# A nanobody against the putative fimbrial chaperone ElfD

A tryptophan, large and flat, sits in a loop near the C-terminal end of the putative fimbrial chaperone ElfD. It marks one part of the site approached by a nanobody (VHH), which also meets a β-strand and an N-terminal loop. All structures and binding effects described here are computed, not measured.

Target sequence: MRLLPIMFLLAAFSSYSEAKAGGVGLSVTRMVYLSSVNQASLSLRNTNKSDPFLIQSWIENEQGERSNDFVITPPLFVLKPSSENALKVIFSGKPKYKDRETLYWLTAKAIPQTTEDTHKSVLHFASASRIKLIYRPAELSAQADKAWKLITGELHYNRLILKNPTPYYITLIELNVDGKTVKPRMLAPKSETELEGEFPLAKQFSYRTINDYGAWTAEVTQQLKSY

Starting nanobody: QVQLVESGGGLVQAGGSLRLSCAASGFTYVPVFAAWYRQAPGKEREWVAAINVVFGTTKYADSVKGRFTISRDNAKNTVYLQMNSLKPEDTAVYYCYVESMDEYWGQGTQVTVSA

Backbone model:
């Protein structure tokens, strides 16, 4: 059946090469950093079987500007093929707020060795991973796992405004208005967000969130207040 | 810019198999997680399986464990759901979900399992 045609063997090797082109990634999409800890860590893995990557990591504020509020170590290192390493994240700045969370971005960029063959294995994908880094004052820990239920909504004619009265970033997922799917959003602490589109005569909305551990919460259904 | 295109759905008899594909494009940052969700008529959307796109670690809902396998081909930027030993209760619209910096959903593909 699989007789020896060299083309078939080359196809098998090609499939193997494509699987090896995975590169470097992080284990999570978010990290909550409590003010009470002195460091946190997260894992990076290189799933490429043959190619090392130079890893450059940094922290940005919510606006995407480089920030020195965190130290990330090591900021630059080589991640060998088929290996895993940890980044340490240490808050060293001053808290922007004592009464709410602050959002940062952690970026880890994988830089391949400069060869013509490396170009084929990596450059199909974005070469960087970027996750939410949420600084949480320790006194906020007690209510964090329940606050996601507290989103409210207001209908002003046909414009729908979601309100996050909590001190937490809340990532809405599976957002629906009167059963119609709406683009998911992250809501900043103590914020209002207008949803795209028009929602005439809408009566209720429902949502799920992503918690600190990356898991989805149960669905919440809320009534809209009309104005 | 980001697109998730599901394919591979269809009609199959109980005990049969289907393979769903989710082709992803337009990402600025490397996806971290991919998952499959499903929604049967009149029910809430439920999680089915998840994979860390780079680490390859997987998790499954109890209802599909041992029958479904999530996998990925990072060179093709594609996530798969191999569905074996299908049951009528697996009938649903299956949605691809990808998490990078933001959260993205596909449009869904119908899977129908006849008795």
């Amino acid at each position: 059946m699989r007789l020896l045609p060299i083309m078939f063997l080359l196809a098998a090797f090609s499939s193997y090469s494509e699987a090896k082109a995975g590169g470097v990634g992080l284990s999570v999409t978010r990290m909550v950093y409590l003010s009470s800890v002195n460091q946190a860590s997260l894992s990076l893995r290189n799933t490429n079987k043959s190619d090392p990557f130079l890893i450059q990591s940094w922290i940005e504020n919510e606006q995407g500007e480089r920030s020195n509020d965190f130290v990330i170590t090591p900021p630059l290192f080589v991640l060998k093929p088929s290996s895993e390493n940890a980044l340490k994240v240490i808050f060293s700045g001053k808290p922007k707020y004592k009464d709410r969370e602050t959002l940062y971005w952690l970026t880890a960029k994988a830089i391949p060795q400069t060869t013509e063959d490396t170009h084929k294995s990596v450059l199909h994908f974005a070469s960087a991973s970027r996750i939410k880094l949420i600084y949480r004052p320790a006194e906020l820990s007690a209510q964090a796992d329940k606050a996601w239920k507290l989103i409210t909504g207001e209908l002003h004619y046909n414009r729908l405004i979601l309100k996050n009265p909590t001190p937490y970033y809340i990532t809405l997922i599976e957002l629906n208005v009167d059963g119609k799917t709406v683009k998911p959003r992250m809501l900043a602490p103590k914020s209002e967000t207008e949803l795209e589109g028009e929602f005439p005569l809408a009566k209720q909305f429902s949502y799920r969130t992503i918690n600190d551990y990356g898991a989805w919460t149960a669905e919440v259904t809320q009534q809209l207040k009309s104005y | 810019q980001v697109q998730l295109v599901e394919s591979g759905g269809g009609l199959v008899q109980a005990g049969g198999s289907l393979r769903l594909s989710c082709a992803a494009s337009g990402f600025t940052y490397v996806p971290v997680f991919a998952a499959w969700y499903r929604q049967a008529p009149g029910k809430e959307r439920e999680w089915v399986a998840a994979i860390n796109v780079v680490f390859g670690t997987t998790k499954y809902a109890d209802s599909v464990k041992g029958r479904f396998t999530i996998s990925r081909d990072n060179a093709k930027n594609t996530v798969y759901l191999q569905m074996n030993s299908l049951k009528p209760e697996d009938t649903a619209v299956y949605y691809c979900y990808v998490e990078s910096m933001d959260e993205y959903w596909g449009q869904g593909t119908q899977v129908t399992v006849s008795a």

Numbering is sequential along each chain and follows no antibody scheme. Every substitution is in the binder, and each candidate is built on and compared with the reference, the best design so far.

## 1. Phe33→Leu + Asn52→Leu

The binder's Phe33 (CDR1) rests on target Thr29, and its Asn52 (CDR2) hydrogen-bonds to the backbone of target Ser27. The predicted outcome is a gain of affinity, and this candidate becomes the reference.

Both leucines only graze those partners, and binder Val32 leaves target Val28. The contacts do not explain the gain, and neither substitution can be credited alone.

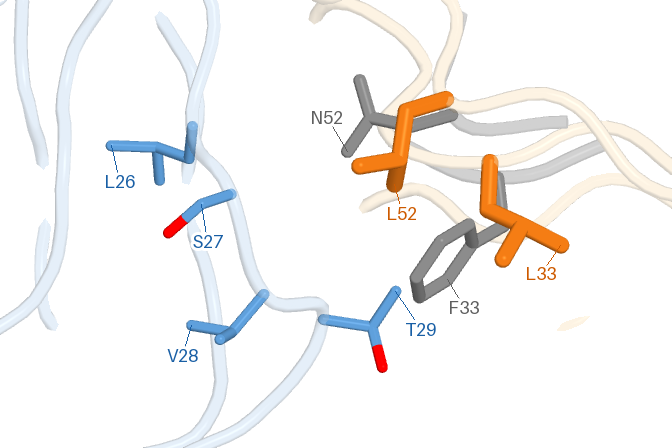
Phe33→Leu + Asn52→Leu near target Ser27 and Thr29, with old side chains gray, new ones orange and target residues blue. Only one of the repeated predictions is pictured each time, with dashes for its possible hydrogen bonds; the description keeps to bonds found in a majority of the models.

## 2. Val30→Thr

In CDR1, Val30 lies against target Ala128 and shares a backbone hydrogen bond with it. Set against the reference, the variant is predicted to bind about equally well and is not kept.

Threonine retains that bond and adds another to the Ala128 backbone, apparently an even trade for the nonpolar contact.

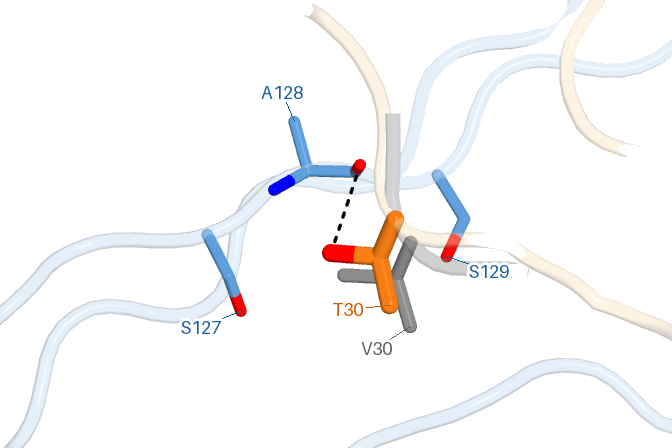
Val30→Thr beside target Ser127, Ala128 and Ser129.

## 3. Val30→Thr + Leu33→Pro

The exchange opposite target Ala128 is now combined with one at Leu33, which brushes target Thr29. If tested, this candidate should come out far behind the reference.

No reliable bound arrangement emerges. Since Thr30 alone is neutral, proline is the likely cause: it lacks a backbone NH and may distort CDR1.

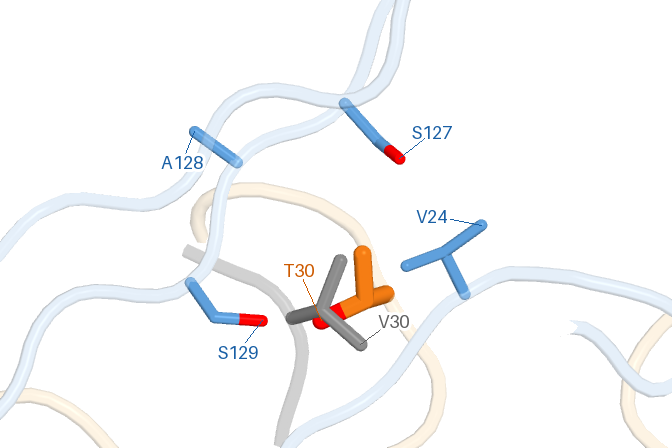
Val30→Thr, overlaid on the reference pose, near target Ser127, Ala128 and Ser129.

## 4. Tyr97→Gly

Tyr97, at the base of CDR3, packs against target Ile173 and Trp216. Where glycine replaces it, predicted affinity slips.

The position loses any stable contact and the binder shifts. The ring probably fills space beside these hydrophobic residues that glycine leaves empty.

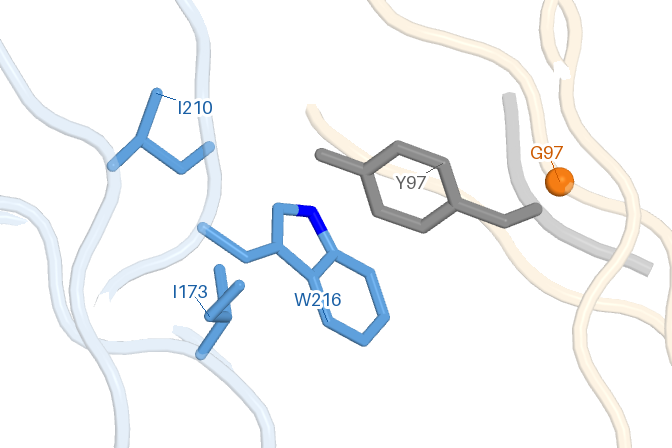
Tyr97→Gly near target Ile173, Ile210 and Trp216.

## 5. Val30→Thr + Phe55→Leu

Val30 faces target Ala128, while Phe55 in CDR2 covers target Gly25–Ser27 and Ser43–Arg45, with a backbone hydrogen bond to Arg45. The computed verdict is favorable, and both substitutions enter the reference.

Leu55 keeps only Gly25–Ser27 and Arg45, without the hydrogen bond, and binder Tyr97 loosens from target Ile173. However, binder Val32, Leu52 and Val54 gain contacts with target Leu26, Ser27 and Gly23, respectively. With Thr30 neutral alone, the smaller Leu55 probably helps by letting its neighbors settle against this loop.

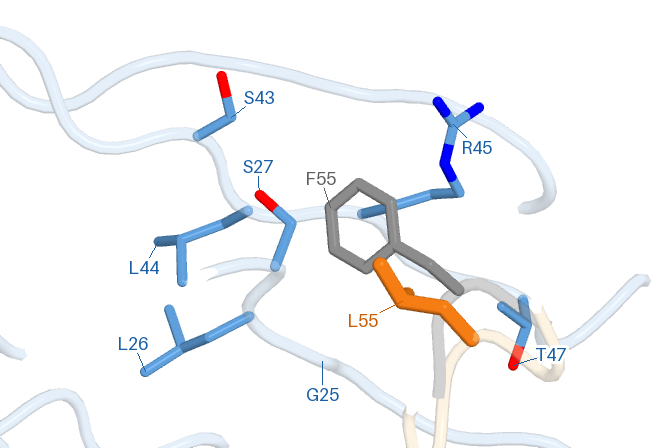
Phe55→Leu beside target Gly25–Ser27 and Ser43–Arg45.

## 6. Leu33→Gly

The binder's Leu33 has only a glancing contact with target Thr29. The prediction for glycine is a large loss of affinity.

The binder moves, parting its Val32 from target Leu26 and its Leu55 from target Ser27, and breaking the hydrogen bond from its Glu99 to target Thr29. Leu33 thus seems to brace the binding loops despite touching little itself.

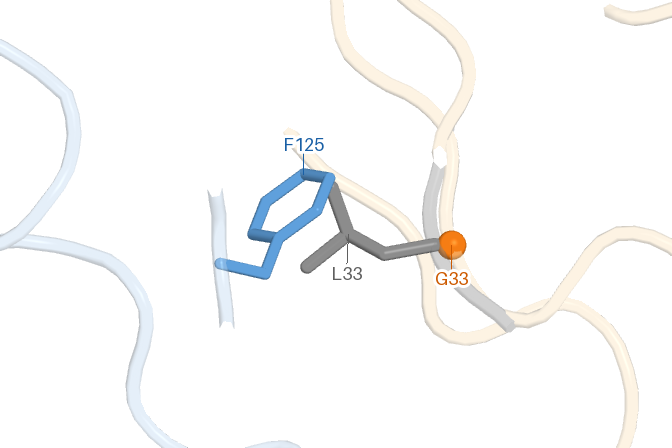
Leu33→Gly, with the old binder overlaid on the new pose and target Phe125 drawn.

## 7. Thr30→Trp + Tyr97→Ala

Thr30 hydrogen-bonds to target Ala128, and Tyr97 now lightly touches target Ile173, Ile210 and Trp216. Compared with the reference, modelled binding is far inferior.

Trp30 keeps the backbone pairing and leans on target Ser127 but loses threonine's extra bond, while Ala97 holds no lasting contact. Removing the ring at 97 fits the glycine result, although either substitution could contribute.

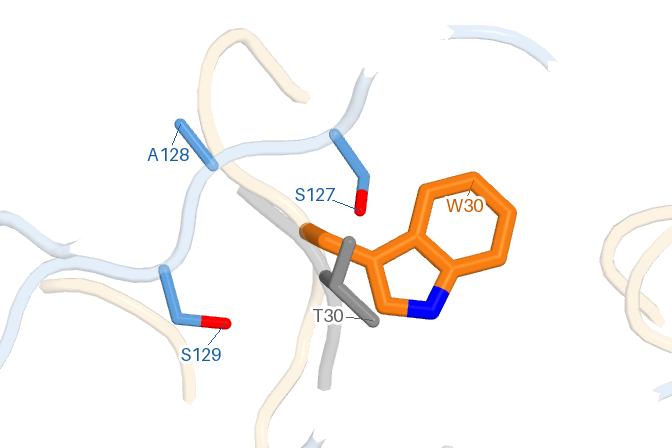
Thr30→Trp beside target Ser127, Ala128 and Ser129.

## 8. Tyr29→Val + Leu55→Phe

Tyr29 in CDR1 lies on target Ala128 and Arg130, and Leu55 on target Gly25–Ser27 and Arg45. This pair is expected to fall well behind the reference.

The complex cannot be modelled with confidence. Earlier designs accommodate Phe55, so suspicion falls mainly on Val29, which may be too short to cover the target's strand.

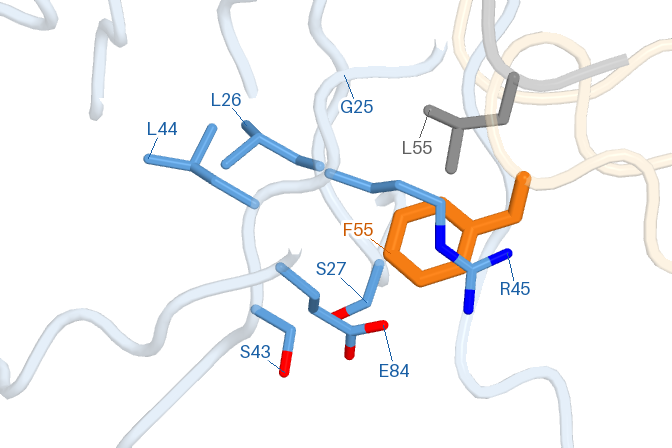
Leu55→Phe near target Gly25–Ser27 and Ser43–Arg45.

## 9. Val32→Thr

Val32 in CDR1 nestles against target Leu26 and Thr29. With threonine there, predicted affinity drops sharply.

No dependable pose remains. The two side chains are almost the same shape, which suggests that a hydroxyl is costly where a methyl group met nonpolar surface.

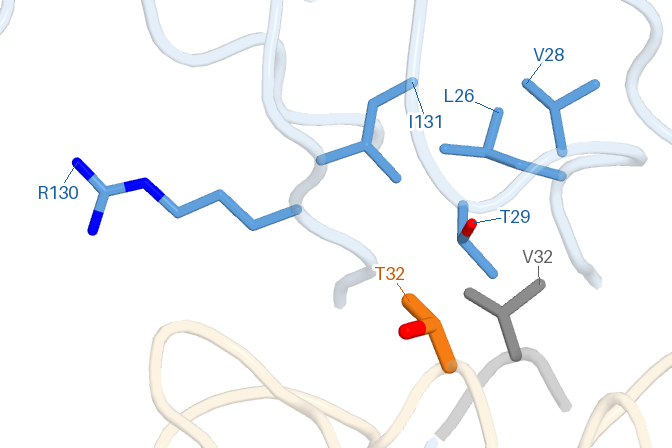
Val32→Thr among target Leu26, Val28, Thr29 and Ile131.

## 10. Leu33→Ala + Leu52→Ile

Leu33 skims target Thr29, and Leu52 sits on target Ser27. The computed effect on binding is strongly unfavorable.

The binder has no well-defined placement. Alanine may offer too little support, as glycine appears to, but the β-branching of Ile52 could also interfere.

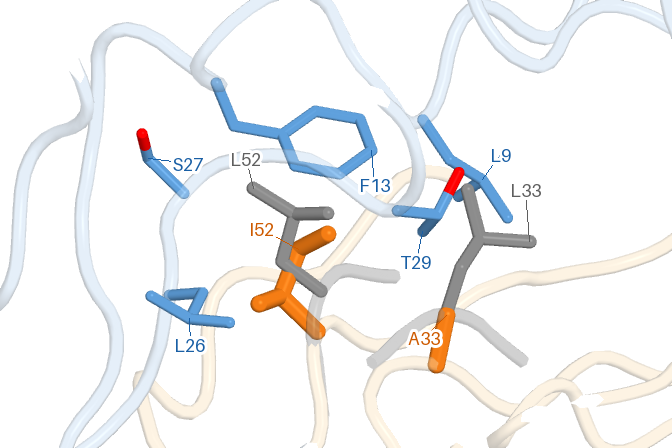
Leu33→Ala + Leu52→Ile near target Leu26, Ser27 and Thr29.

## 11. Val32→Asn

An amide replaces the valine that contacts target Leu26 and Thr29. A large loss of affinity is predicted.

Asn32 only grazes target Thr29 and Ile131. Binder Leu52 and Leu55 both leave target Ser27, and Leu55 also leaves Leu26. As with threonine, polarity here seems to undo the packing along the target's loop.

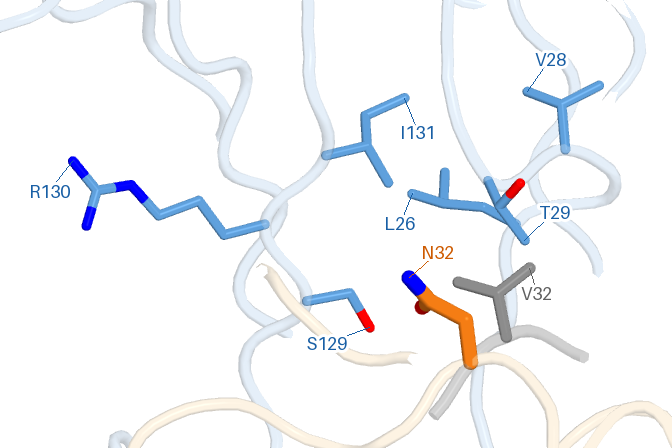
Val32→Asn near target Leu26, Thr29 and Ile131.

## 12. Tyr29→Trp + Tyr97→Phe

Tyr29 covers target Ala128 and Arg130, while Tyr97 brushes target Ile173, Ile210 and Trp216. Predicted binding is indistinguishable from that of the reference, which stays in place.

Trp29 keeps both partners and reaches target Thr107, and binder Thr30 gains a backbone hydrogen bond to target Ser129. Phe97 grazes only Ile210, and binder Arg45 leaves target Trp216. Both positions appear to accept another aromatic ring, though opposing effects may cancel.

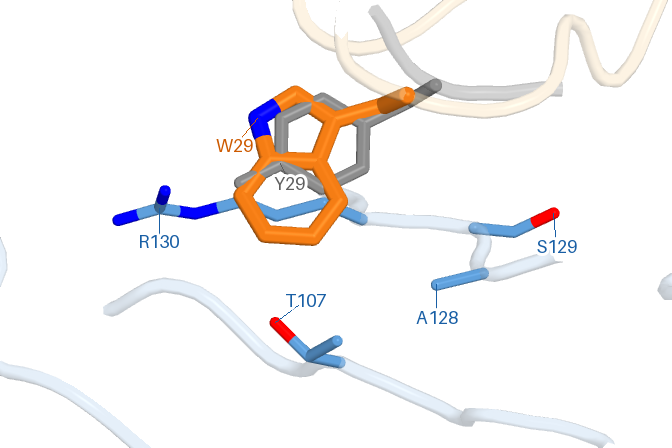
Tyr29→Trp beside target Thr107, Ala128 and Arg130.

## 13. Met101→Glu

Met101 in CDR3 packs against the target's Trp105 and Arg130. The glutamate variant should come out ahead in a test, and it becomes the reference.

Glu101 keeps only Arg130. The binder shifts, bringing its Val32, Tyr97 and Trp105 onto target Ser27, Trp216 and Pro184, respectively. Its Glu99 loses a salt bridge to target Arg30, and its Arg45 leaves target Trp216. A negative charge plausibly suits this basic patch, although Glu101 forms no modelled salt bridge.

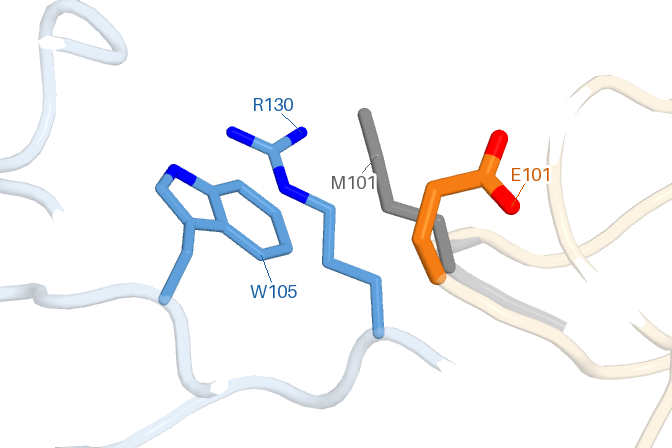
Met101→Glu beside target Trp105 and Arg130.

## 14. Tyr29→Lys + Ser100→Tyr

Tyr29 rests on target Ala128 and Arg130, and Ser100 in CDR3 just reaches target Thr29 and Arg130. Where both are replaced, predicted affinity falls steeply.

No convincing complex is obtained. Lysine may be repelled by Arg130, or Tyr100 may crowd the interface; the effects cannot be separated.

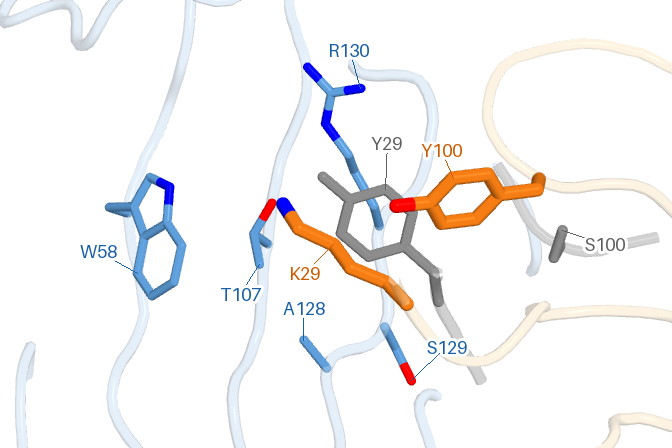
Tyr29→Lys + Ser100→Tyr near target Thr107, Ala128 and Arg130.

## 15. Tyr29→Asp + Val32→Tyr

Tyr29 contacts target Ala128 and Arg130, and Val32 now touches target Leu26, Ser27 and Thr29. The prediction is decidedly unfavorable.

The binding geometry is left uncertain. Aspartate's charge could complement Arg130, but it offers no ring for packing, and tyrosine may be too bulky for valine's place. Either could be responsible.

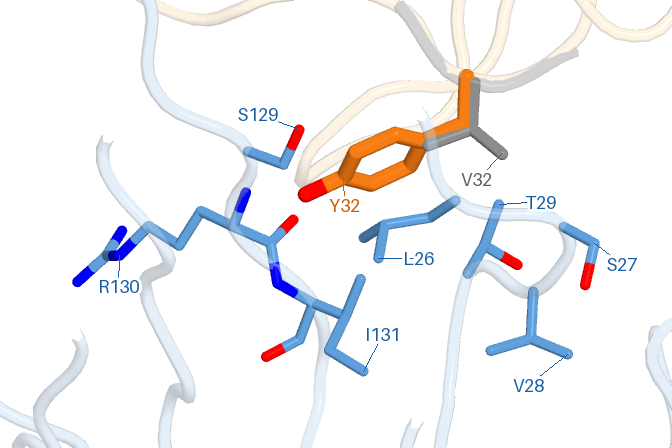
Val32→Tyr, overlaid on the reference pose, near target Leu26, Ser27 and Thr29.

## 16. Leu52→Phe + Glu103→Ile

Leu52 lies on target Ser27. Glu103 in CDR3 forms salt bridges with target Arg30 and Lys132 and touches target Thr171, Ile173 and Ile210. The predicted outcome is a gain of affinity, and both substitutions are kept.

Phe52 stays on Ser27, while Ile103 gives up both salt bridges and contacts only Ile173. The binder shifts: its Glu99 regains target Arg30, while its Val32 and Trp105 release target Ser27 and Pro184. Nonpolar packing may outweigh ion pairs that are costly to desolvate, but neither substitution is tested alone.

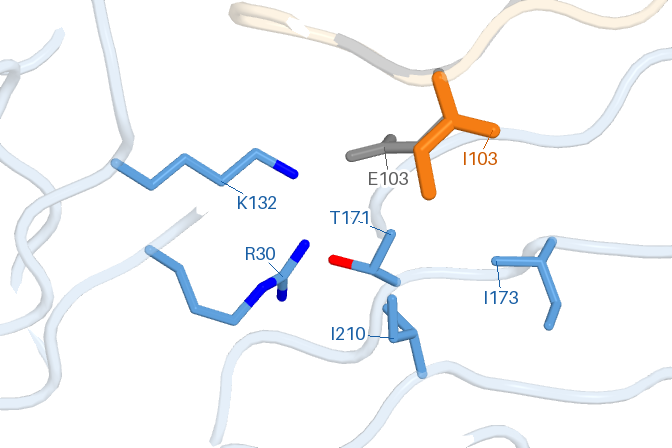
Glu103→Ile among target Arg30, Lys132, Thr171, Ile173 and Ile210.

## The resulting design and what ElfD asks of a binder

The best design overall carries Val30→Thr + Phe33→Leu + Asn52→Phe + Phe55→Leu + Met101→Glu + Glu103→Ile. It is predicted to bind far better than the starting nanobody, through a confidently modelled interface.

Final nanobody: QVQLVESGGGLVQAGGSLRLSCAASGFTYTPVLAAWYRQAPGKEREWVAAIFVVLGTTKYADSVKGRFTISRDNAKNTVYLQMNSLKPEDTAVYYCYVESEDIYWGQGTQVTVSA

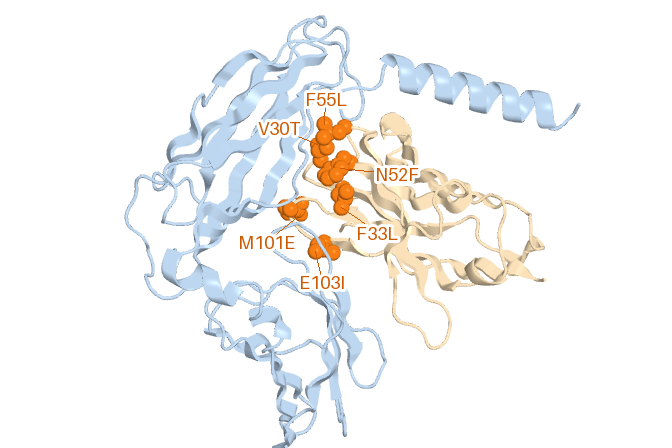
The final complex, with the target pale blue, the binder pale orange and side chains that differ from the start as orange spheres.

Along the target's Ala128–Arg130 strand, the predictions favor an aromatic residue at binder position 29 and backbone pairing through valine or threonine at 30. Binder Glu101 is preferred to methionine and, in the final model, adds a backbone hydrogen bond to target Arg130.

Against the target's Gly23–Thr29 loop, they favor nonpolar binder residues: valine at 32 and 54, leucine at 55, and leucine or phenylalanine at 52, with Leu33 as a likely support. Binder Glu99 hydrogen-bonds to target Thr29 and pairs with target Arg30.

Around target Ile173 and Trp216, the favored design uses binder Tyr37, Ile103 and Trp105 and keeps a ring at 97. Binder Glu44 and Arg45 add salt bridges to target Arg208 and Glu174, respectively.

The predictions argue most clearly against polar side chains at binder position 32, glycine or proline at 33, and glycine at 97. Nonaromatic residues at 29 and alanine at 33 or 97 also look risky, though that evidence comes only from paired substitutions.